# A nanobody against a Rhodobacterales peptidase inhibitor I78 family protein

Target sequence: MPDTPELCAAEEYQHYIGQPLARLDISTLPEPYRIIAPGMAVTLDHRPERLNISHDAQGIIRRITCG

Starting nanobody, numbered sequentially along the chain: QVQLVESGGGLVQTGGSLRLSCAASGRTDTISIMGWFRQAPGKEREFVSSIILILNKEFYANSVKGRFTISRDNAKNTVYLQMNSLKAEDTAVYYCAADDFVTSRFYDPEEYDYWGQGTQVTVSS

The two are predicted to dock like this:
């Protein structure tokens, strides 16, 4: 049962949605993580422990997920 | 789809300076990170420096901190590596690398999809 999306702690970061990416100190993020530019397709290599941070063209965080 | 072209390599004396350039062309709108790796004869390719473009956040290998500076031209997909206080151990082929994703393993060459052909830097005494 321990393979839920919460393994990457994405729920702890949801309050960053709508904020500039620069407000997030990426040096403090749990690893592994990746930062995803707008228009990028997610890869097929789902990793439930990996934190994904998606931003728009203005650098505003729009989605934070595990995968 | 993305081409990286390095320039600026050459022969320089110990203590000297050199500036490398890397120009990206093609489908560059999704490139999120650009950086520099180097490979000396008989050694593995190693991380030198990188920059996250949307943040202008710079990273450096410990061996080059304080001596090398990565920068970018905001109007172009071009990054630079200013190398000061060069040492014999800096002799290597320097490669520009880029990727569509910024990952927590940005120091790992396997995390980069796009590579230039390399430019030789030789530091002599």
């Amino acid at each position: 049962m321990p393979d839920t999306p919460e393994l990457c702690a994405a729920e702890e970061y949801q309050h960053y949605i709508g904020q500039p990416l620069a407000r997030l100190d990426i040096s403090t993020l749990p690893e592994p993580y990746r930062i995803i530019a707008p228009g990028m397709a997610v890869t097929l290599d789902h990793r439930p422990e990996r934190l994904n941070i998606s931003h728009d063209a203005q650098g505003i965080i729009r989605r934070i997920t595990c995968g | 789809q993305v081409q990286l072209v390095e320039s600026g390599g050459g022969l320089v004396q110990t203590g000297g300076s050199l500036r490398l350039s890397c120009a990206a062309s093609g489908r560059t709108d999704t490139i999120s990170i650009m950086g520099w790796f180097r490979q000396a004869p008989g050694k593995e390719r190693e991380f030198v420096s990188s920059i996250i473009l949307i943040l202008n956040k710079e990273f450096y290998a410990n061996s080059v901190k304080g001596r090398f500076t990565i920068s970018r031209d905001n109007a172009k997909n071009t990054v630079y590596l200013q190398m000061n206080s060069l040492k014999a151990e800096d002799t290597a082929v320097y490669y520009c690398a880029a990727d569509d994703f910024v990952t927590s393993r940005f120091y790992d060459p396997e995390e980069y999809d796009y590579w230039g052909q390399g430019t030789q830097v030789t530091v002599s005494s």

All structures and binding effects described here came from computation, not from measurement.

## CDR3 position 104 and CDR2 position 55

The first mutant carried S104E in CDR3. The binder's Ser104 lay against target Glu31, Pro32 and Tyr33, hydrogen bonding to the Tyr33 backbone. In simulations of the complex, the mutant was predicted to bind more favorably than the starting design, and it became the reference. Glu104 kept these neighbors and a hydrogen bond to that backbone, but brought a like charge near Glu31, so the contacts did not explain the gain.

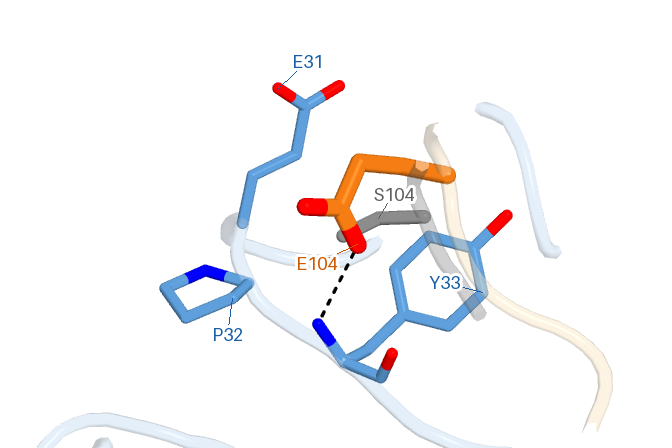
S104E beside target Glu31, Pro32 and Tyr33, with the old side chain gray, the new one orange and target residues blue. Here and below, any dashes link polar atoms that lie close in one sampled model; the text counts only contacts that most of the models share.

E104L replaced that glutamate, next to target Glu31 through Tyr33, with leucine. Binding was presumably much reduced, and no reliable pose emerged. Since serine and glutamate both fitted, this site may need a polar side chain.

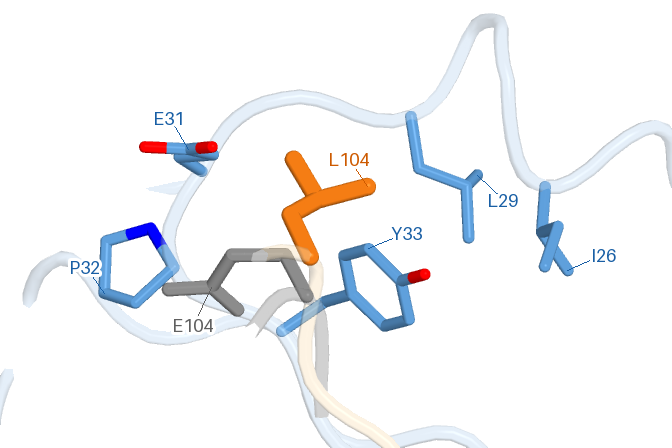
E104L with target Glu31, Pro32 and Tyr33.

L55Y changed a CDR2 leucine that rested on target Leu21 and Ala22, both helical. With tyrosine, the modelled binder held the target far less firmly and had no dependable pose. The small nonpolar patch probably suited a compact aliphatic group better than a phenol ring.

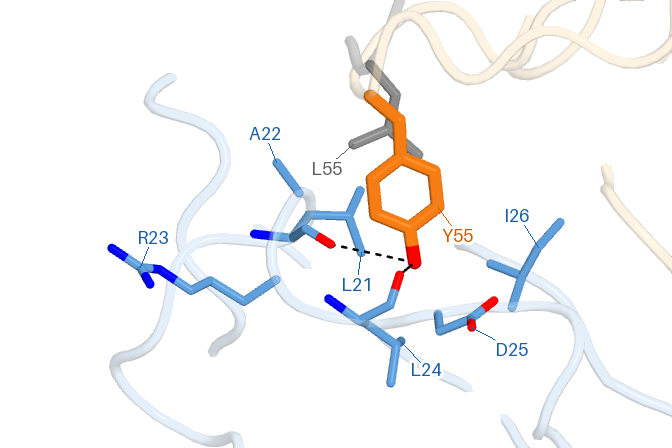
L55Y near target Leu21, Ala22 and Ile26.

## The target strand from Tyr33 to Ile36

D29M/V102Y combined changes in CDR1 and CDR3. The binder's Asp29 had no steady contact, while Val102 touched target Ile35 and shared a backbone hydrogen bond with it. This mutant was computed to bind far less favorably than the reference and could not be placed with confidence. Tyrosine may have crowded the paired backbones, though this mutant could not separate the two mutations.

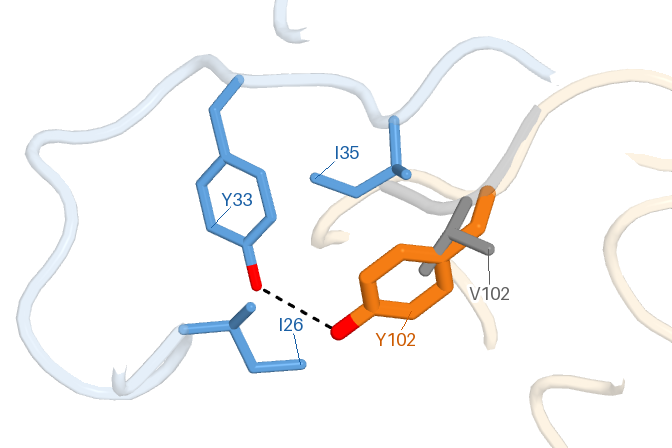
V102Y with target Ile26, Tyr33 and Ile35.

In T30S/F101K, the binder's Thr30 had touched target Met40, and Phe101 had nestled among Arg34, Ile36, Met40 and Thr43. With both applied, binding was presumably reduced. Ser30 still met Met40 and Asp100 gained a backbone hydrogen bond to target Ala37, but Lys101 only grazed Arg34 and Ile35. Losing the ring's packing was the likelier cause, perhaps worsened by a positive charge near Arg34.

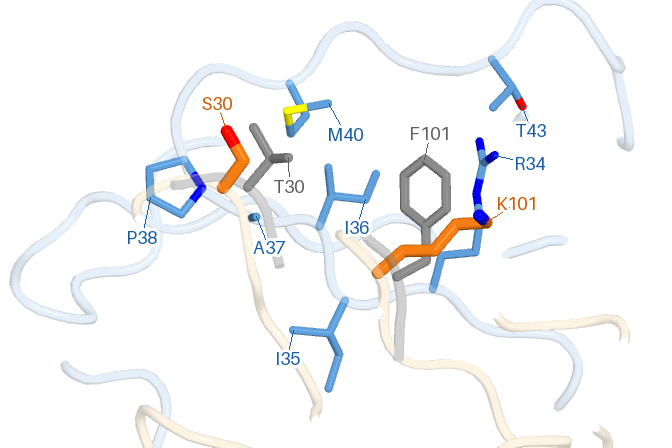
T30S/F101K with target Arg34, Ile35, Ile36, Met40 and Thr43.

I52L/F101W altered CDR2 Ile52, which just brushed target Ile26, and enlarged the Phe101 ring lying between target Arg34 and Met40. The binder was predicted to hold the target much less firmly, without a convincing pose. Tryptophan may have been too large, although I52L could also have contributed.

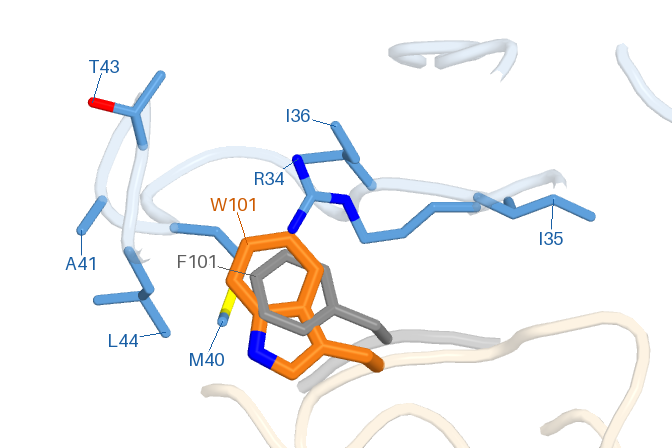
F101W among target Arg34, Ile36, Met40 and Thr43.

V102A trimmed the binder's valine that leaned on target Ile35. The mutant was predicted to bind more favorably and became the reference, retaining S104E. Ala102 gave up the packing but kept the backbone hydrogen bond. Elsewhere, the binder's Ser32 gained a hydrogen bond to the Ile35 backbone, and Leu55 reached target Ile26. A smaller side chain seemingly let the neighboring loops settle closer.

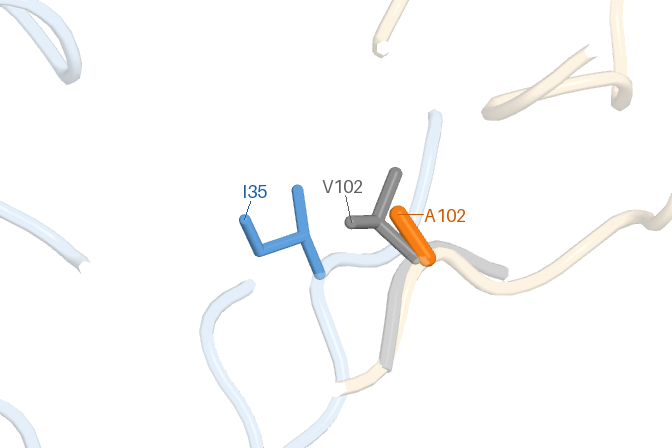
V102A beside target Ile35.

## Around target Ile26, Ala37 and Met40

K57V shortened a CDR2 lysine that had lain against target Ile26 in the starting design. Binding was presumably weakened greatly, and no trustworthy pose was found. Valine may have lacked the reach or flexibility of lysine, whose methylene chain can cover a nonpolar neighbor while its charge stays in water.

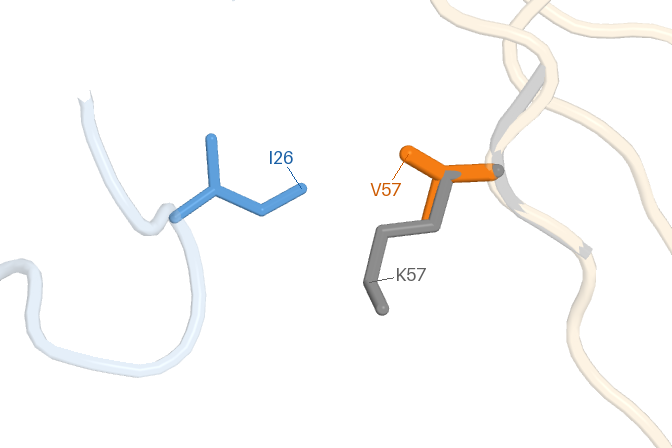
K57V, laid onto the earlier design's pose, near target Ile26.

S32N changed the CDR1 serine that hydrogen bonded to the backbone of target Ile35 and Ala37. With asparagine, the binder held the target far less firmly in the model. Asn32 kept the Ile35 bond and added one to target His55, but merely pressed against Ala37. The lost Ala37 bond may have mattered, though the contacts hardly explained so large a drop.

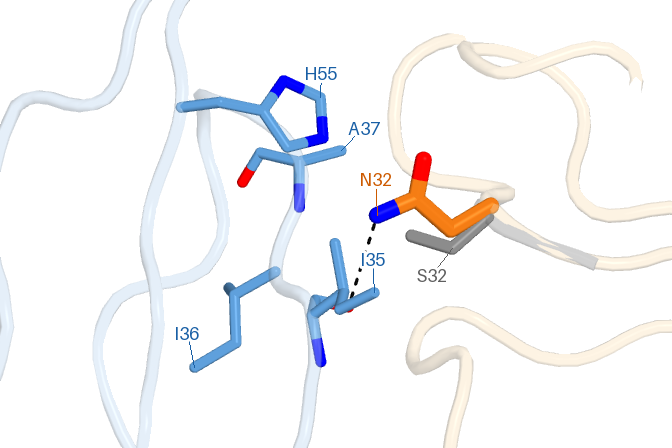
S32N with target Ile35, Ala37 and His55.

F101E put an acid in place of the binder's ring, which now touched target Arg34, Ile36 and Met40. Simulations predicted that the mutant would bind much less favorably than the reference. Glu101 formed a salt bridge with Arg34 but left Ile36 and Met40, and the binder's Thr30 lost target Gly39 and Met40. The ion pair apparently could not replace buried nonpolar surface.

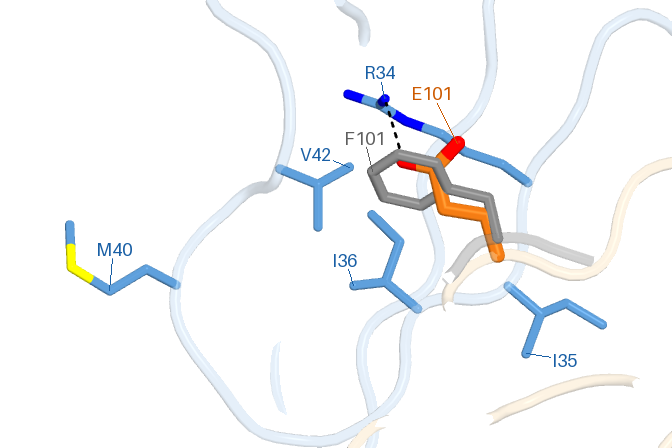
F101E with target Arg34, Ile36 and Met40.

T30S, this time alone, removed a methyl group from the CDR1 residue touching target Gly39 and Met40. Binding was presumably about maintained, and the reference kept Thr30. Serine made the same contacts, so the methyl seemed dispensable, which pointed to F101K as the source of the earlier double mutant's loss.

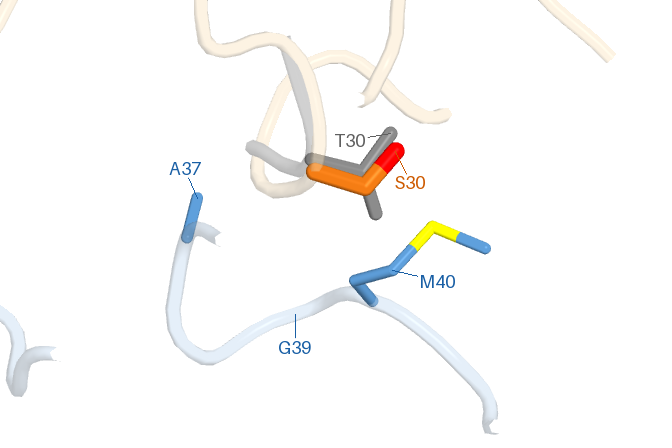
T30S near target Ala37, Gly39 and Met40.

## The CDR loops facing target Ile35 and His55

S32T/I54S changed the binder's Ser32, bonded to the target backbone at Ile35 and Ala37, and Ile54, which covered target His55 and Gly59. The binder was computed to hold the target far less firmly, and its pose was uncertain. Branching at 32 could have disturbed the hydrogen bonds, or serine at 54 could have removed useful packing; neither was tested alone.

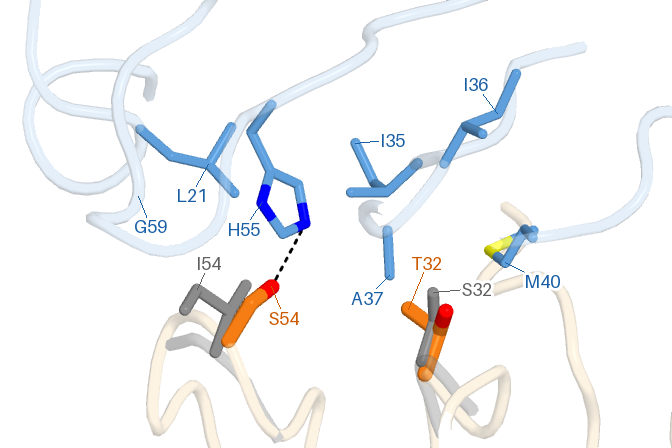
S32T/I54S with target Ile35, Ala37, His55 and Gly59.

A102Y enlarged the binder's alanine, whose contact was a backbone hydrogen bond with target Ile35. The mutant was expected from simulations to bind far less favorably than the reference and had no reliable pose. With tyrosine now isolated, the predicted order was alanine, valine, then tyrosine, suggesting little room beside the strand.

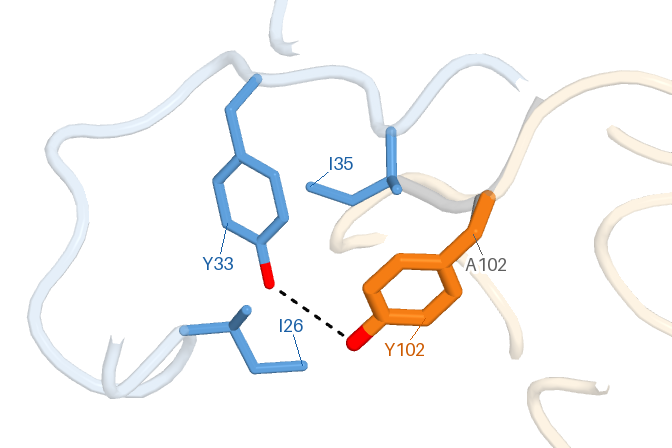
A102Y with target Ile26, Tyr33 and Ile35.

F59M/T103I changed two binder residues with only glancing contacts: Phe59 with target Ile26, and Thr103 with target Tyr33 and Arg34. Binding was presumably much reduced, and no credible pose remained. Such light contacts did not explain the result; either residue may have supported the binder's loop shape.

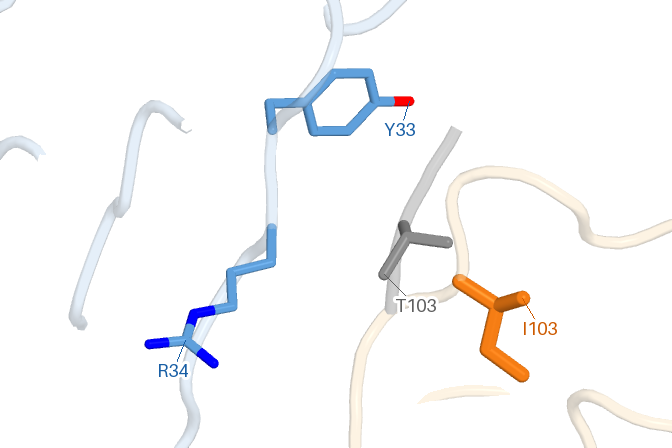
T103I beside target Tyr33 and Arg34.

S32E/D100F replaced the binder's Ser32, still bonded to target Ile35 and Ala37, and Asp100, which touched target Met40. With this pair, the modelled binder held the target more firmly, and the mutant became the reference. Glu32 lay along Ile35, Ala37 and His55, hydrogen bonding to His55 and the Ala37 backbone. Phe100 rested on Met40 and formed its own backbone hydrogen bond with Ala37. Meanwhile, Thr30 lost target Gly39 and Phe101 lost Met40.

Unlike asparagine, glutamate reached His55 while keeping the Ala37 bond, and an aromatic ring generally suits methionine better than a carboxylate does. Either mutation, or both, could have produced the gain.

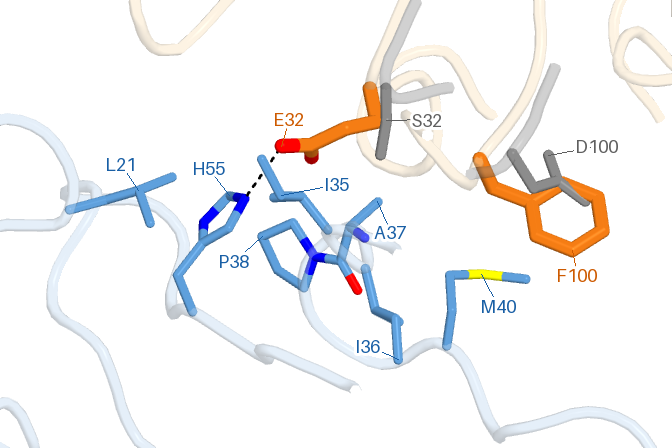
S32E/D100F with target Ile35, Ala37, Met40 and His55.

## The target helices and the Glu31 loop

K57Y replaced the binder's Lys57, which by now only skimmed target Ile26. In simulations, the mutant was predicted to bind far less favorably than the reference, with no dependable pose. That faint contact explained little, but since valine had also fared badly, lysine's charge or flexibility may have mattered.

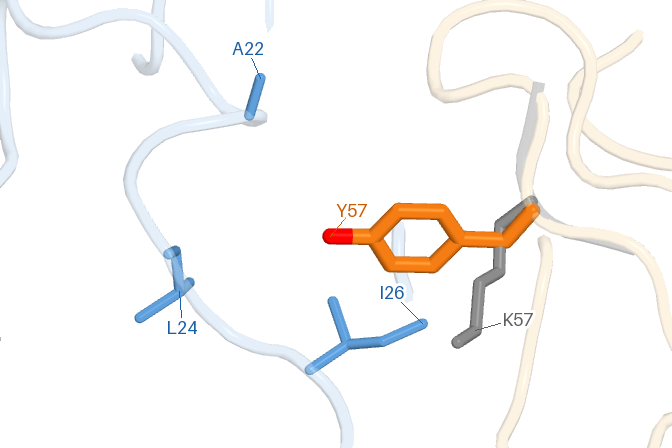
K57Y, laid onto the earlier design's pose, near target Ala22, Leu24 and Ile26.

L55R changed the binder's leucine spanning target Leu21, Ala22 and Ile26. Binding was presumably reduced sharply, and the binder could not be confidently placed. Like tyrosine, arginine is larger and more polar than leucine, and probably fitted this hydrophobic patch poorly.

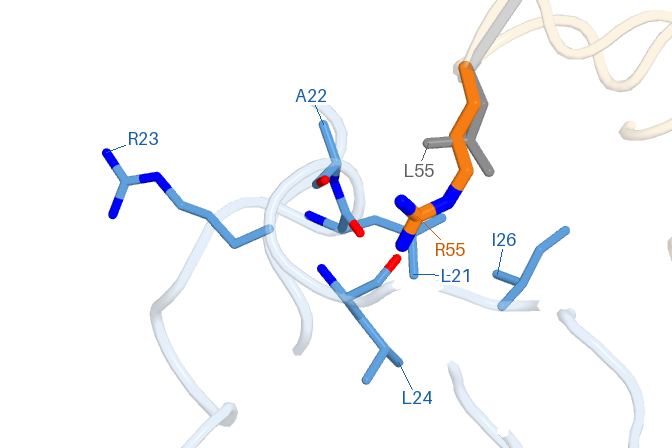
L55R, laid onto the earlier design's pose, near target Leu21, Ala22 and Ile26.

E104I removed the binder's glutamate beside target Glu31, Pro32 and Tyr33. The binder was predicted to hold the target much less firmly, again without a convincing pose. As with leucine, relieving the like charge did not help, supporting the inference that this site preferred polar groups.

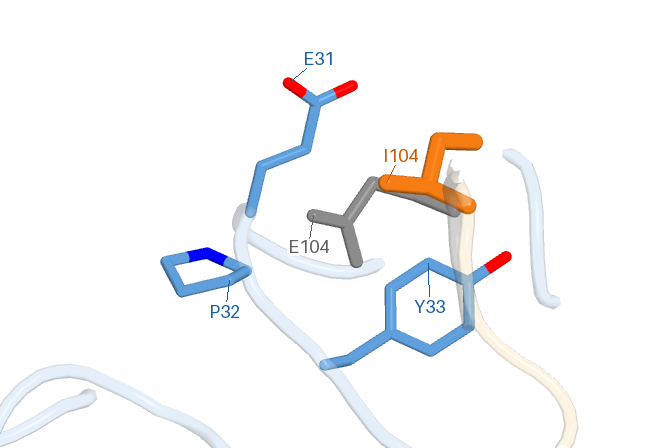
E104I with target Glu31, Pro32 and Tyr33.

## The interface as a whole

The best design carried S32E/D100F/V102A/S104E. It was predicted to bind far more favorably than the start, with a confidently modelled interface.

Final sequence: QVQLVESGGGLVQTGGSLRLSCAASGRTDTIEIMGWFRQAPGKEREFVSSIILILNKEFYANSVKGRFTISRDNAKNTVYLQMNSLKAEDTAVYYCAADFFATERFYDPEEYDYWGQGTQVTVSS

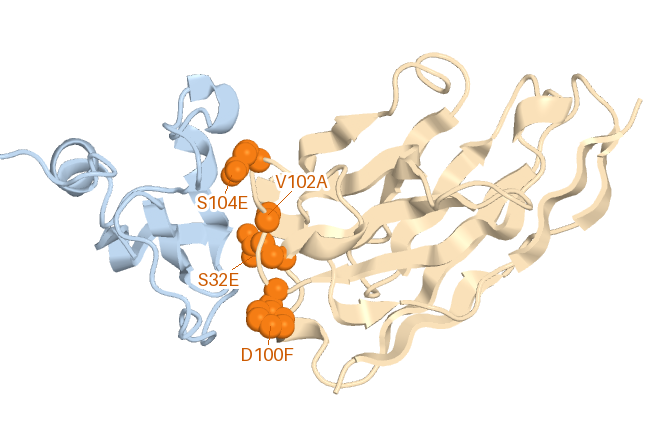
The final complex, with the target pale blue, the binder pale orange and side chains that differ from the start as orange spheres.

The predictions favored a CDR3 running along the target strand, hydrogen bonded to the backbone of Tyr33, Ile35 and Ala37. In the binder, they favored phenylalanine at 101 against target Arg34 and Ile36, a small residue at 102, and a polar one at 104, where glutamate did best. Glu32 and Phe100 were favored as a pair, engaging target Ala37, His55 and Met40, while position 30 accepted threonine or serine.

In CDR2, the predictions favored keeping Leu55 on the target's helical patch, with Lys57 nearby. Ile54 covered target His55 and Gly59 but was never changed alone. The predictions argued against a charge at 101, bulk at 102, aliphatic residues at 104, asparagine at 32, large polar groups at 55, and valine or tyrosine at 57.